# Minibinder substitutions against enamine deaminase RidA

The target was enamine deaminase RidA from the Terrabacteria group.

Target sequence: MERPVNEIVNAPGLAEPVGFAHAVVAGPGRTVYLGGQTAQGPDGRIVGSTVVEQFDVAAGNVVTALAAAGGTPDQLVRMVIYTTAVPEYKASLAELAPVWRKHFGRYYPAVALLGVAALFDEEALVELVGTAVVPG

Starting binder sequence: DLNGTLTKTVKKGEIVTVENLPEAFKKLGINLIIVVVDEDDDGDEGYLDVFIFFFDEKNNAIKQIDEEVYSEDDEVEVIISVKDGKLTVTLN

Here is the predicted structure of the unmutated complex.
């Protein structure tokens, strides 16, 4: 019988978390450090023109990279989301919810969202950096 | 009012914005509610994903509800109540 991979721990003394966990306690396993993923398509170009469109592609790239390392999305422990477009990101939260569910399920690891002045690819609106612990 | 209730029937694929909330919601710091109903991406037939976001006056998300509901009609009745300062959500 496979055990749950991650334990979500939310601190009672902090504000209620929205769209993230305060802490994630991983079970034993191998740590997978994922490279940052933008909405880069197979040809190397950024796909999509909005935060929602690019997040969808970038999240798919995270899942693909994690699968290549033997992991699944429920094994993510941390995700950092960098964006050059914080106002658009905040305005998109409702539209992003189904996109998150599609790629990561009803599961929110320890997530941080940070605005940055620029991403390496000028067309990128988001870059997702994940860490997972893969049992075995 | 110290109490308030709102009800929305939301169809699969809809995003519903609820503004001009009863005073009971405003007293909890809630200025805007957005309800999203979508097909369950986990592939279970007849199930819908329901996301409810609660925003303050500064557009910060202060609460999120994320549930799965079985529906034969591809719609969900969302009942959101504030009673004695306590927020509750019922999905039918």
């Amino acid at each position: 019988m496979e055990r749950p991979v991650n334990e979500i721990v939310n601190a009672p003394g902090l504000a209620e978390p929205v769209g993230f966990a305060h802490a994630v306690v991983a079970g034993p396993g191998r740590t997978v450090y994922l490279g940052g993923q933008t909405a880069q398509g197979p040809d190397g170009r950024i796909v999509g023109s909005t935060v929602v469109e690019q997040f969808d592609v970038a999240a798919g790239n995270v899942v693909t990279a994690l699968a290549a390392a033997g992991g699944t999305p429920d094994q993510l422990v941390r995700m950092v989301i960098y964006t050059t477009a914080v106002p658009e990101y905040k305005a998109s939260l409702a539209e992003l919810a189904p996109v998150w569910r599609k790629h990561f399920g009803r599961y929110y690891p320890a997530v941080a969202l940070l605005g940055v002045a620029a991403l390496f690819d000028e067309e990128a609106l988001v870059e997702l950096v994940g860490t997972a612990v893969v049992p075995g | 009012d110290l109490n308030g209730t709102l009800t929305k029937t939301v169809k699969k694929g809809e995003i519903v914005t609820v503004e001009n909330l009863p005073e009971a919601f405003k007293k909890l710091g809630i200025n805007l509610i957005i309800v999203v109903v979508d097909e369950d991406d986990d592939g279970d037939e007849g199930y819908l994903d329901v996301f409810i976001f609660f925003f303050d006056e500064k557009n910060n998300a202060i609460k999120q509800i994320d549930e799965e509901v079985y529906s034969e009609d591809d719609e969900v009745e969302v009942i959101i109540s504030v009673k004695d300062g306590k927020l509750t959500v019922t999905l039918n």

All structures and binding outcomes described here were computed, and none was measured in an assay.

## The target's helical face and the binder's outlying strands

The first candidate carried F53M in strand 4 of the binder, where Phe53 had packed against Leu93, Ala94 and Ala97 of a target helix. Predicted affinity fell far below that of the template, meaning the best design so far, here the starting sequence. The variant could not be placed reliably on the target. A flexible methionine probably covered this nonpolar patch less well than a broad, rigid ring.

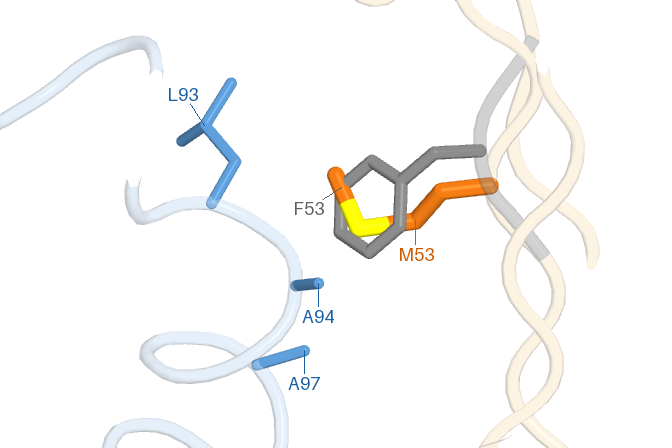
F53M is shown with the old side chain in gray, the new one in orange, and target Leu93, Ala94 and Ala97 in blue. In every panel, a dashed line is a polar contact in that particular model; the text counts only contacts that most of the models share.

The binder next received K8I/L32Q, in strands 1 and 3, where neither original residue had a lasting contact with the target. The predicted outcome for binding was essentially no change. Neither new side chain engaged the target, which likely explained the tolerance. The pair was not adopted.

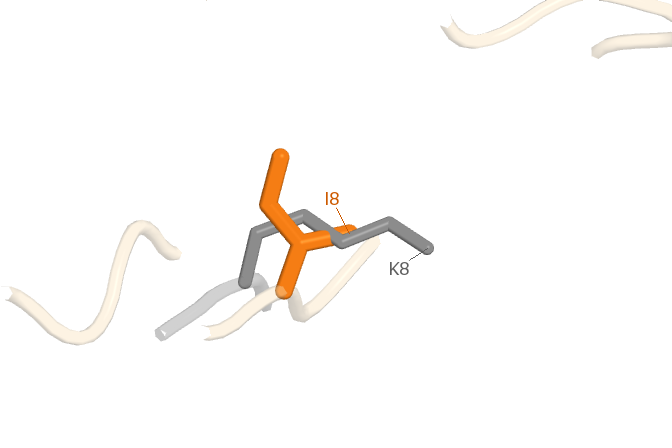
K8I is shown, with no target residue near enough to draw.

T17K replaced a strand 2 threonine that lay outside the interface. Modelled binding strength seemed level with that of the template, which was retained. Lys17 also stayed clear of the target, and a new salt bridge from binder Glu68 to target Arg101 brought no evident benefit.

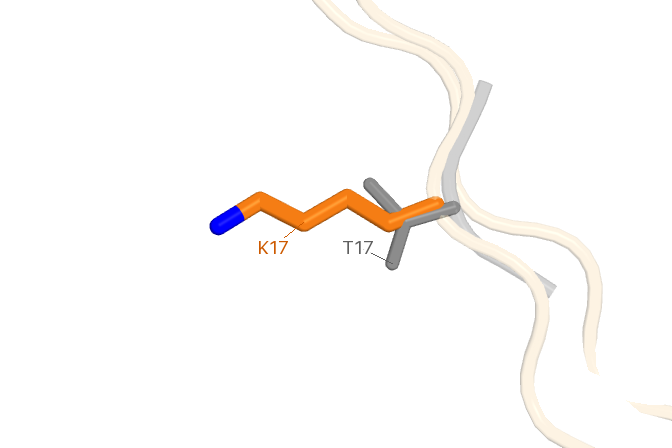
T17K is shown without any target residue in drawing range.

D49Q/F51Y/N60Q altered three contact residues. Binder Asp49 had lain against target Arg101 in a salt bridge, Phe51 had covered target Ala97, Pro98 and Arg101, and Asn60 had hydrogen-bonded to target Lys90. The candidate's predicted grip loosened sharply, and no dependable binding arrangement emerged. Losing the negative charge beside Arg101 was a plausible cause, but the three effects could not be separated.

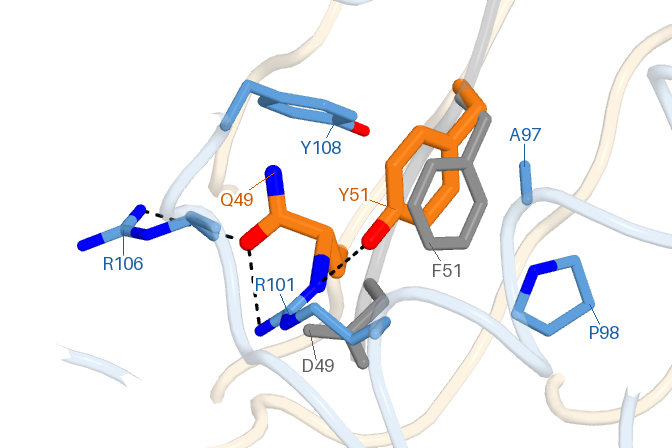
F51Y and D49Q are shown with target Ala97, Pro98, Arg101, Arg106 and Tyr108.

F53M/N59D again replaced the ring lying on target Leu93, Ala94 and Ala97, along with a loop asparagine that grazed target Lys90. Predicted affinity dropped steeply, and the binder's position became uncertain. F53M had done the same alone, so it was probably responsible, and the added aspartate offered no rescue.

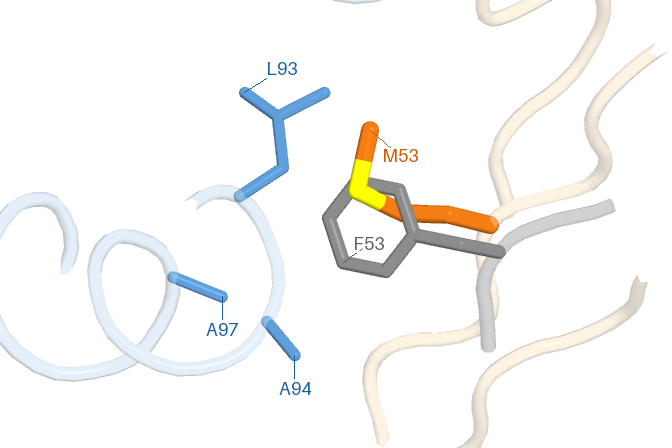
F53M is shown beside target Leu93, Ala94 and Ala97.

N59D was then made by itself, at the binder loop position that only brushed target Lys90. The computed outcome for binding was little or no change, and the template stood. Asp59 remained just as marginal, suggesting that the opposite charges met too fleetingly to matter.

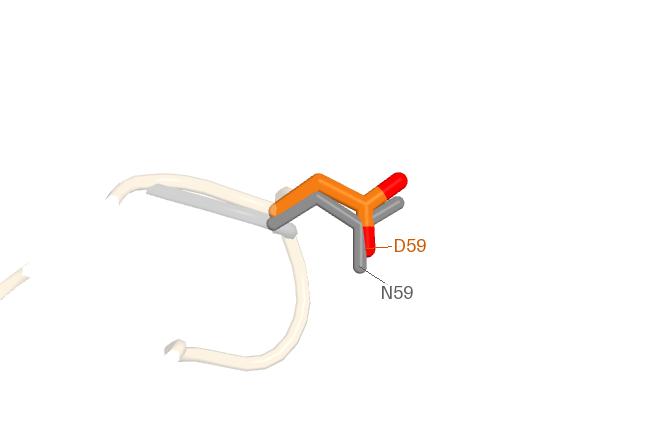
N59D is shown, with no target residue close enough to include.

## Around target Arg101, Arg106 and Tyr108

In A61Q/D66Q, binder Ala61 had made glancing contact with target Val18 and Leu93, while Asp66 in strand 5 had formed a salt bridge with target Arg101 and a hydrogen bond with target Tyr108. Predicted binding strength seemed much lower than for the template. No trustworthy complex was obtained. The lost charge at 66 or the added bulk at 61 could each have been the cause.

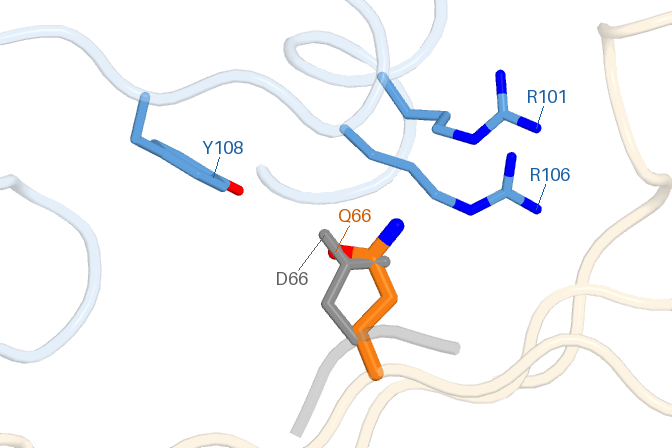
D66Q is shown with target Arg101, Arg106 and Tyr108.

F51Q/F53I/D66P replaced both binder rings lying along the target helix between Leu93 and Arg101, as well as the aspartate that linked target Arg101 and Tyr108. The modelled grip loosened greatly, leaving no well-defined bound position. Aromatic surface and a charge had gone together, and proline, which lacks a backbone NH, may also have distorted strand 5. No single substitution could be blamed.

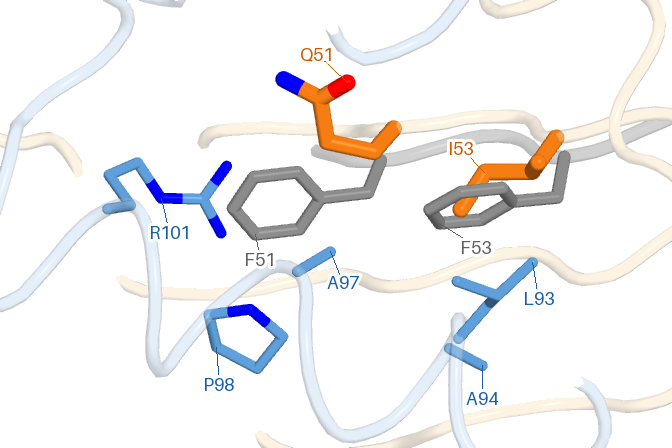
F53I and F51Q are shown with target Leu93, Ala94, Ala97, Pro98 and Arg101.

## The binder's sheet across the helix and adjoining loop

I34L exchanged a strand 3 isoleucine, which rested on target Ala94, for its isomer. Predicted affinity went down. Leu34 still touched Ala94, and binder Glu67 gained a salt bridge with target Arg106, so the contacts did not explain the decline. One possibility was that the beta-branched isoleucine suited the strand better.

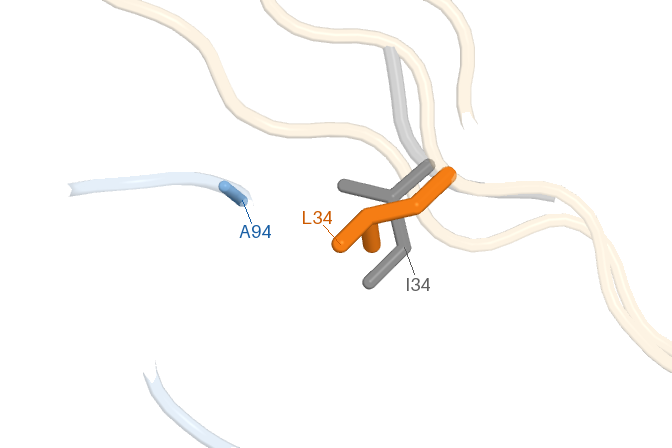
I34L is shown next to target Ala94.

Two earlier substitutions were combined as T17K/N59D, with binder Thr17 off the interface and Asn59 just reaching target Lys90. The expected outcome for binding was no appreciable change, so the starting sequence remained the template. Lys17 found no steady partner, and Asp59 still only skimmed Lys90. The salt bridge between binder Glu68 and target Arg101 reappeared, again to no apparent advantage.

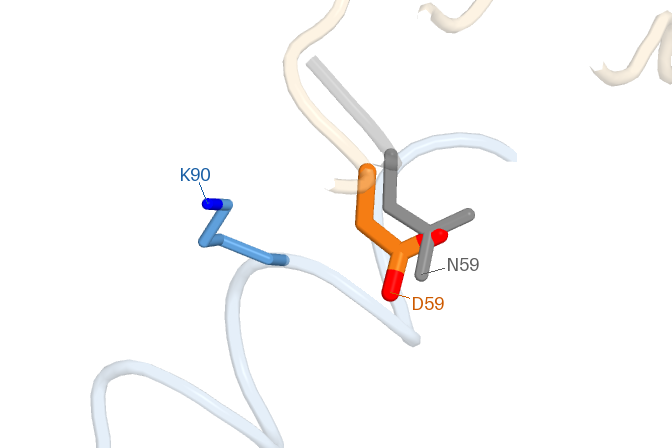
N59D is shown with target Lys90.

F51D put a short acid in place of the binder ring that covered target Ala97, Pro98 and Arg101. Computed binding strength seemed lower than for the template. Asp51 kept contact with Ala97 and formed a salt bridge with Arg101, but it no longer reached Pro98, and binder Phe53 lost its packing against target Leu93. The new charge pair apparently could not repay the lost nonpolar contact.

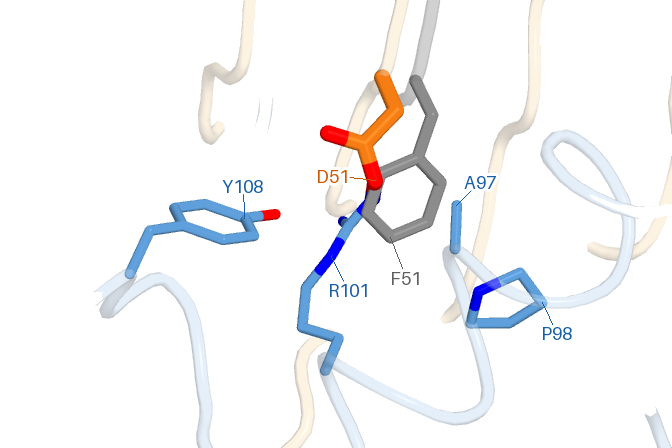
F51D is shown with target Ala97, Pro98, Arg101 and Tyr108.

D41K/D66E changed two binder acids. Asp41, in a loop, had hydrogen-bonded to the backbone of target Lys102, and Asp66 had engaged target Arg101 and Tyr108. The predicted grip neither tightened nor loosened, and the pair was set aside. Lys41 made no lasting contact. Glu66 gave up the Arg101 salt bridge but kept the hydrogen bond to Tyr108 and packed against it, while binder Asp40 gained a salt bridge with target Arg106. Gains and losses may have cancelled.

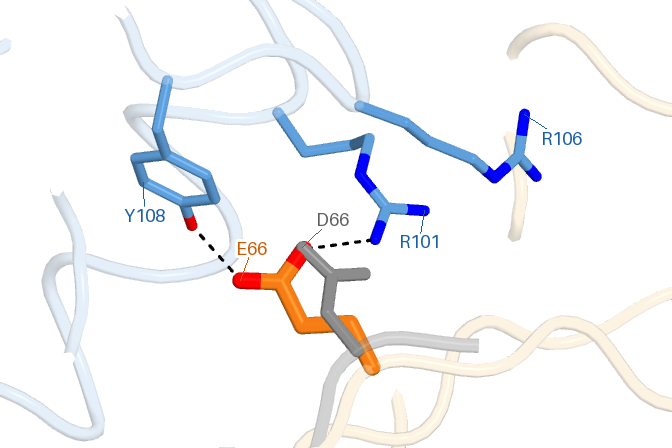
D66E is shown with target Arg101, Arg106 and Tyr108.

F51Y added a hydroxyl to the binder ring over target Ala97, Pro98 and Arg101. Predicted affinity stayed about the same, and the template kept phenylalanine. Tyr51 preserved these contacts, although binder Val36 lost touch with target Pro98. Compared with F51D, this suggested that the aromatic ring was the useful feature. It also showed that F51Y alone did not account for the large decline of D49Q/F51Y/N60Q.

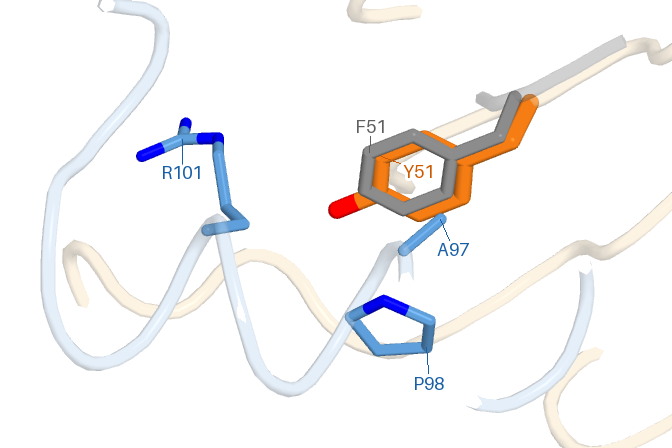
F51Y is shown with target Ala97, Pro98 and Arg101.

## Strand 5 and the binder's loops

T17K/L32Q/Q64F joined two substitutions outside the interface to one in strand 5, where binder Gln64 had hydrogen-bonded to target Tyr108. The predicted outcome for binding was an improvement, and this candidate became the template.

Phe64 packed against Tyr108, Lys17 and Gln32 had no steady target partners, and binder Glu67 gained a salt bridge with target Arg106. Contact between two rings can bury more surface than an exposed hydrogen bond, which offered a plausible explanation, particularly as T17K and K8I/L32Q had been neutral. Q64F was never tried alone, however, so the gain belonged to the combination.

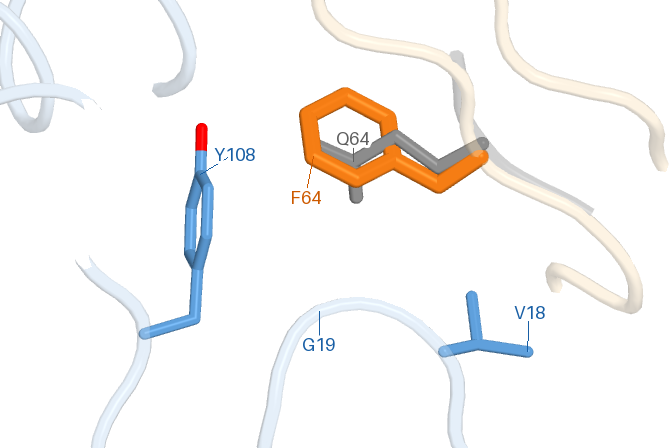
Q64F is shown with target Val18, Gly19 and Tyr108.

D41A was made on this new template, in which binder Asp41 both leaned on target Lys102 and hydrogen-bonded to its backbone. Modelled binding strength seemed higher than for the template, and the substitution was carried forward. Ala41 packed against target Arg101 instead. A methyl group may have settled beside the arginine without the cost of stripping water from a charged side chain. That reading also fitted the long, charged Lys41, which had found no stable contact.

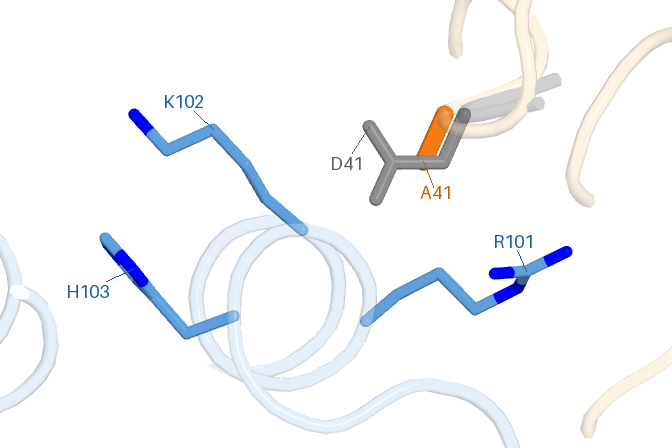
D41A is shown with target Arg101, Lys102 and His103.

E57K/N59D altered the binder loop in which Glu57 had no regular target contact and Asn59 lightly touched target Lys90. The predicted grip tightened, and both substitutions entered the template. Lys57 stayed off the target and Asp59 remained at the fringe of Lys90, so the contacts did not account for the gain. N59D had been neutral on the starting sequence, which hinted at a role for Lys57 or the pair, but neither was tested singly on this template.

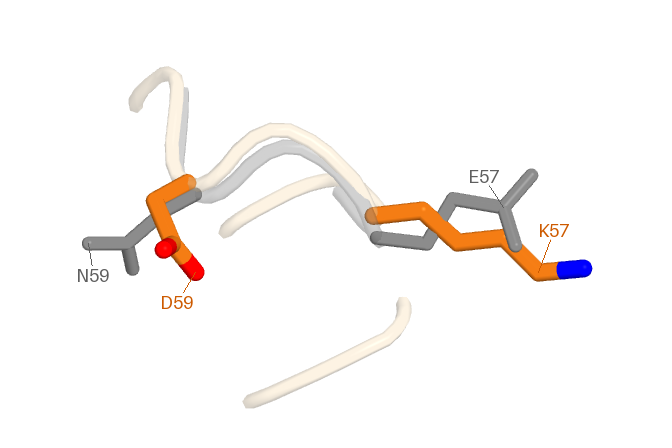
N59D and E57K are shown, with no target residue near enough to draw.

## The interface as a whole

The best design carried T17K/L32Q/D41A/E57K/N59D/Q64F. Its predicted binding was far better than that of the starting design, and its interface was modelled with confidence.

Final binder sequence: DLNGTLTKTVKKGEIVKVENLPEAFKKLGINQIIVVVDEDADGDEGYLDVFIFFFDKKDNAIKFIDEEVYSEDDEVEVIISVKDGKLTVTLN

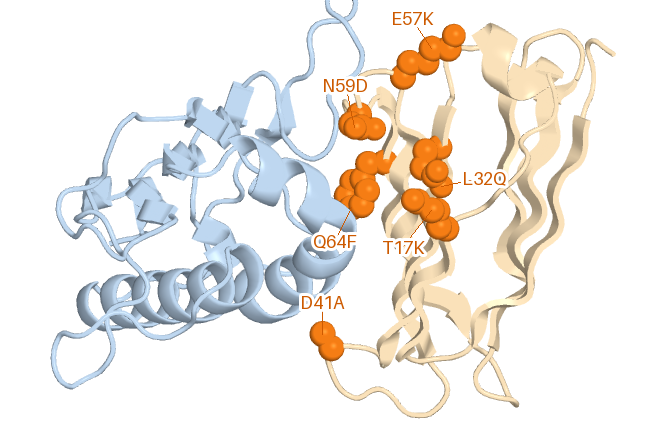
The whole final complex is shown with the target in pale blue, the binder in pale orange, and side chains that differ from the start as orange spheres.

The predictions favored a binder sheet that laid aromatic side chains across the target helix. In the final design, binder Phe51 covered target Ala97, Pro98 and Arg101, and Phe53 covered target Leu93, Ala94 and Ala97. Binder Val36 and Phe55 extended this patch, against Ala94 and Leu93 respectively. A further ring, Phe64, met Gly19 and Tyr108 in the target's loops. Position 51 accepted tyrosine, whereas every candidate lacking Phe53 fared much worse.

Around these rings, the predictions favored acids facing the target's arginines. Binder Asp40, Asp42 and Asp49 formed salt bridges with target Arg101, and Asp66 and Glu67 did so with target Arg106. Asp66 also made a backbone hydrogen bond with Arg106 and a hydrogen bond with Tyr108, while binder Asn60 hydrogen-bonded to target Lys90. Within the acidic loop, position 41 did better as a small alanine.

The predictions argued against trading the rings at binder positions 51 and 53 for nonaromatic side chains, even to gain a salt bridge, and against leucine at 34. They also advised caution in removing the charge at 49 or 66, although those losses were seen only alongside other substitutions.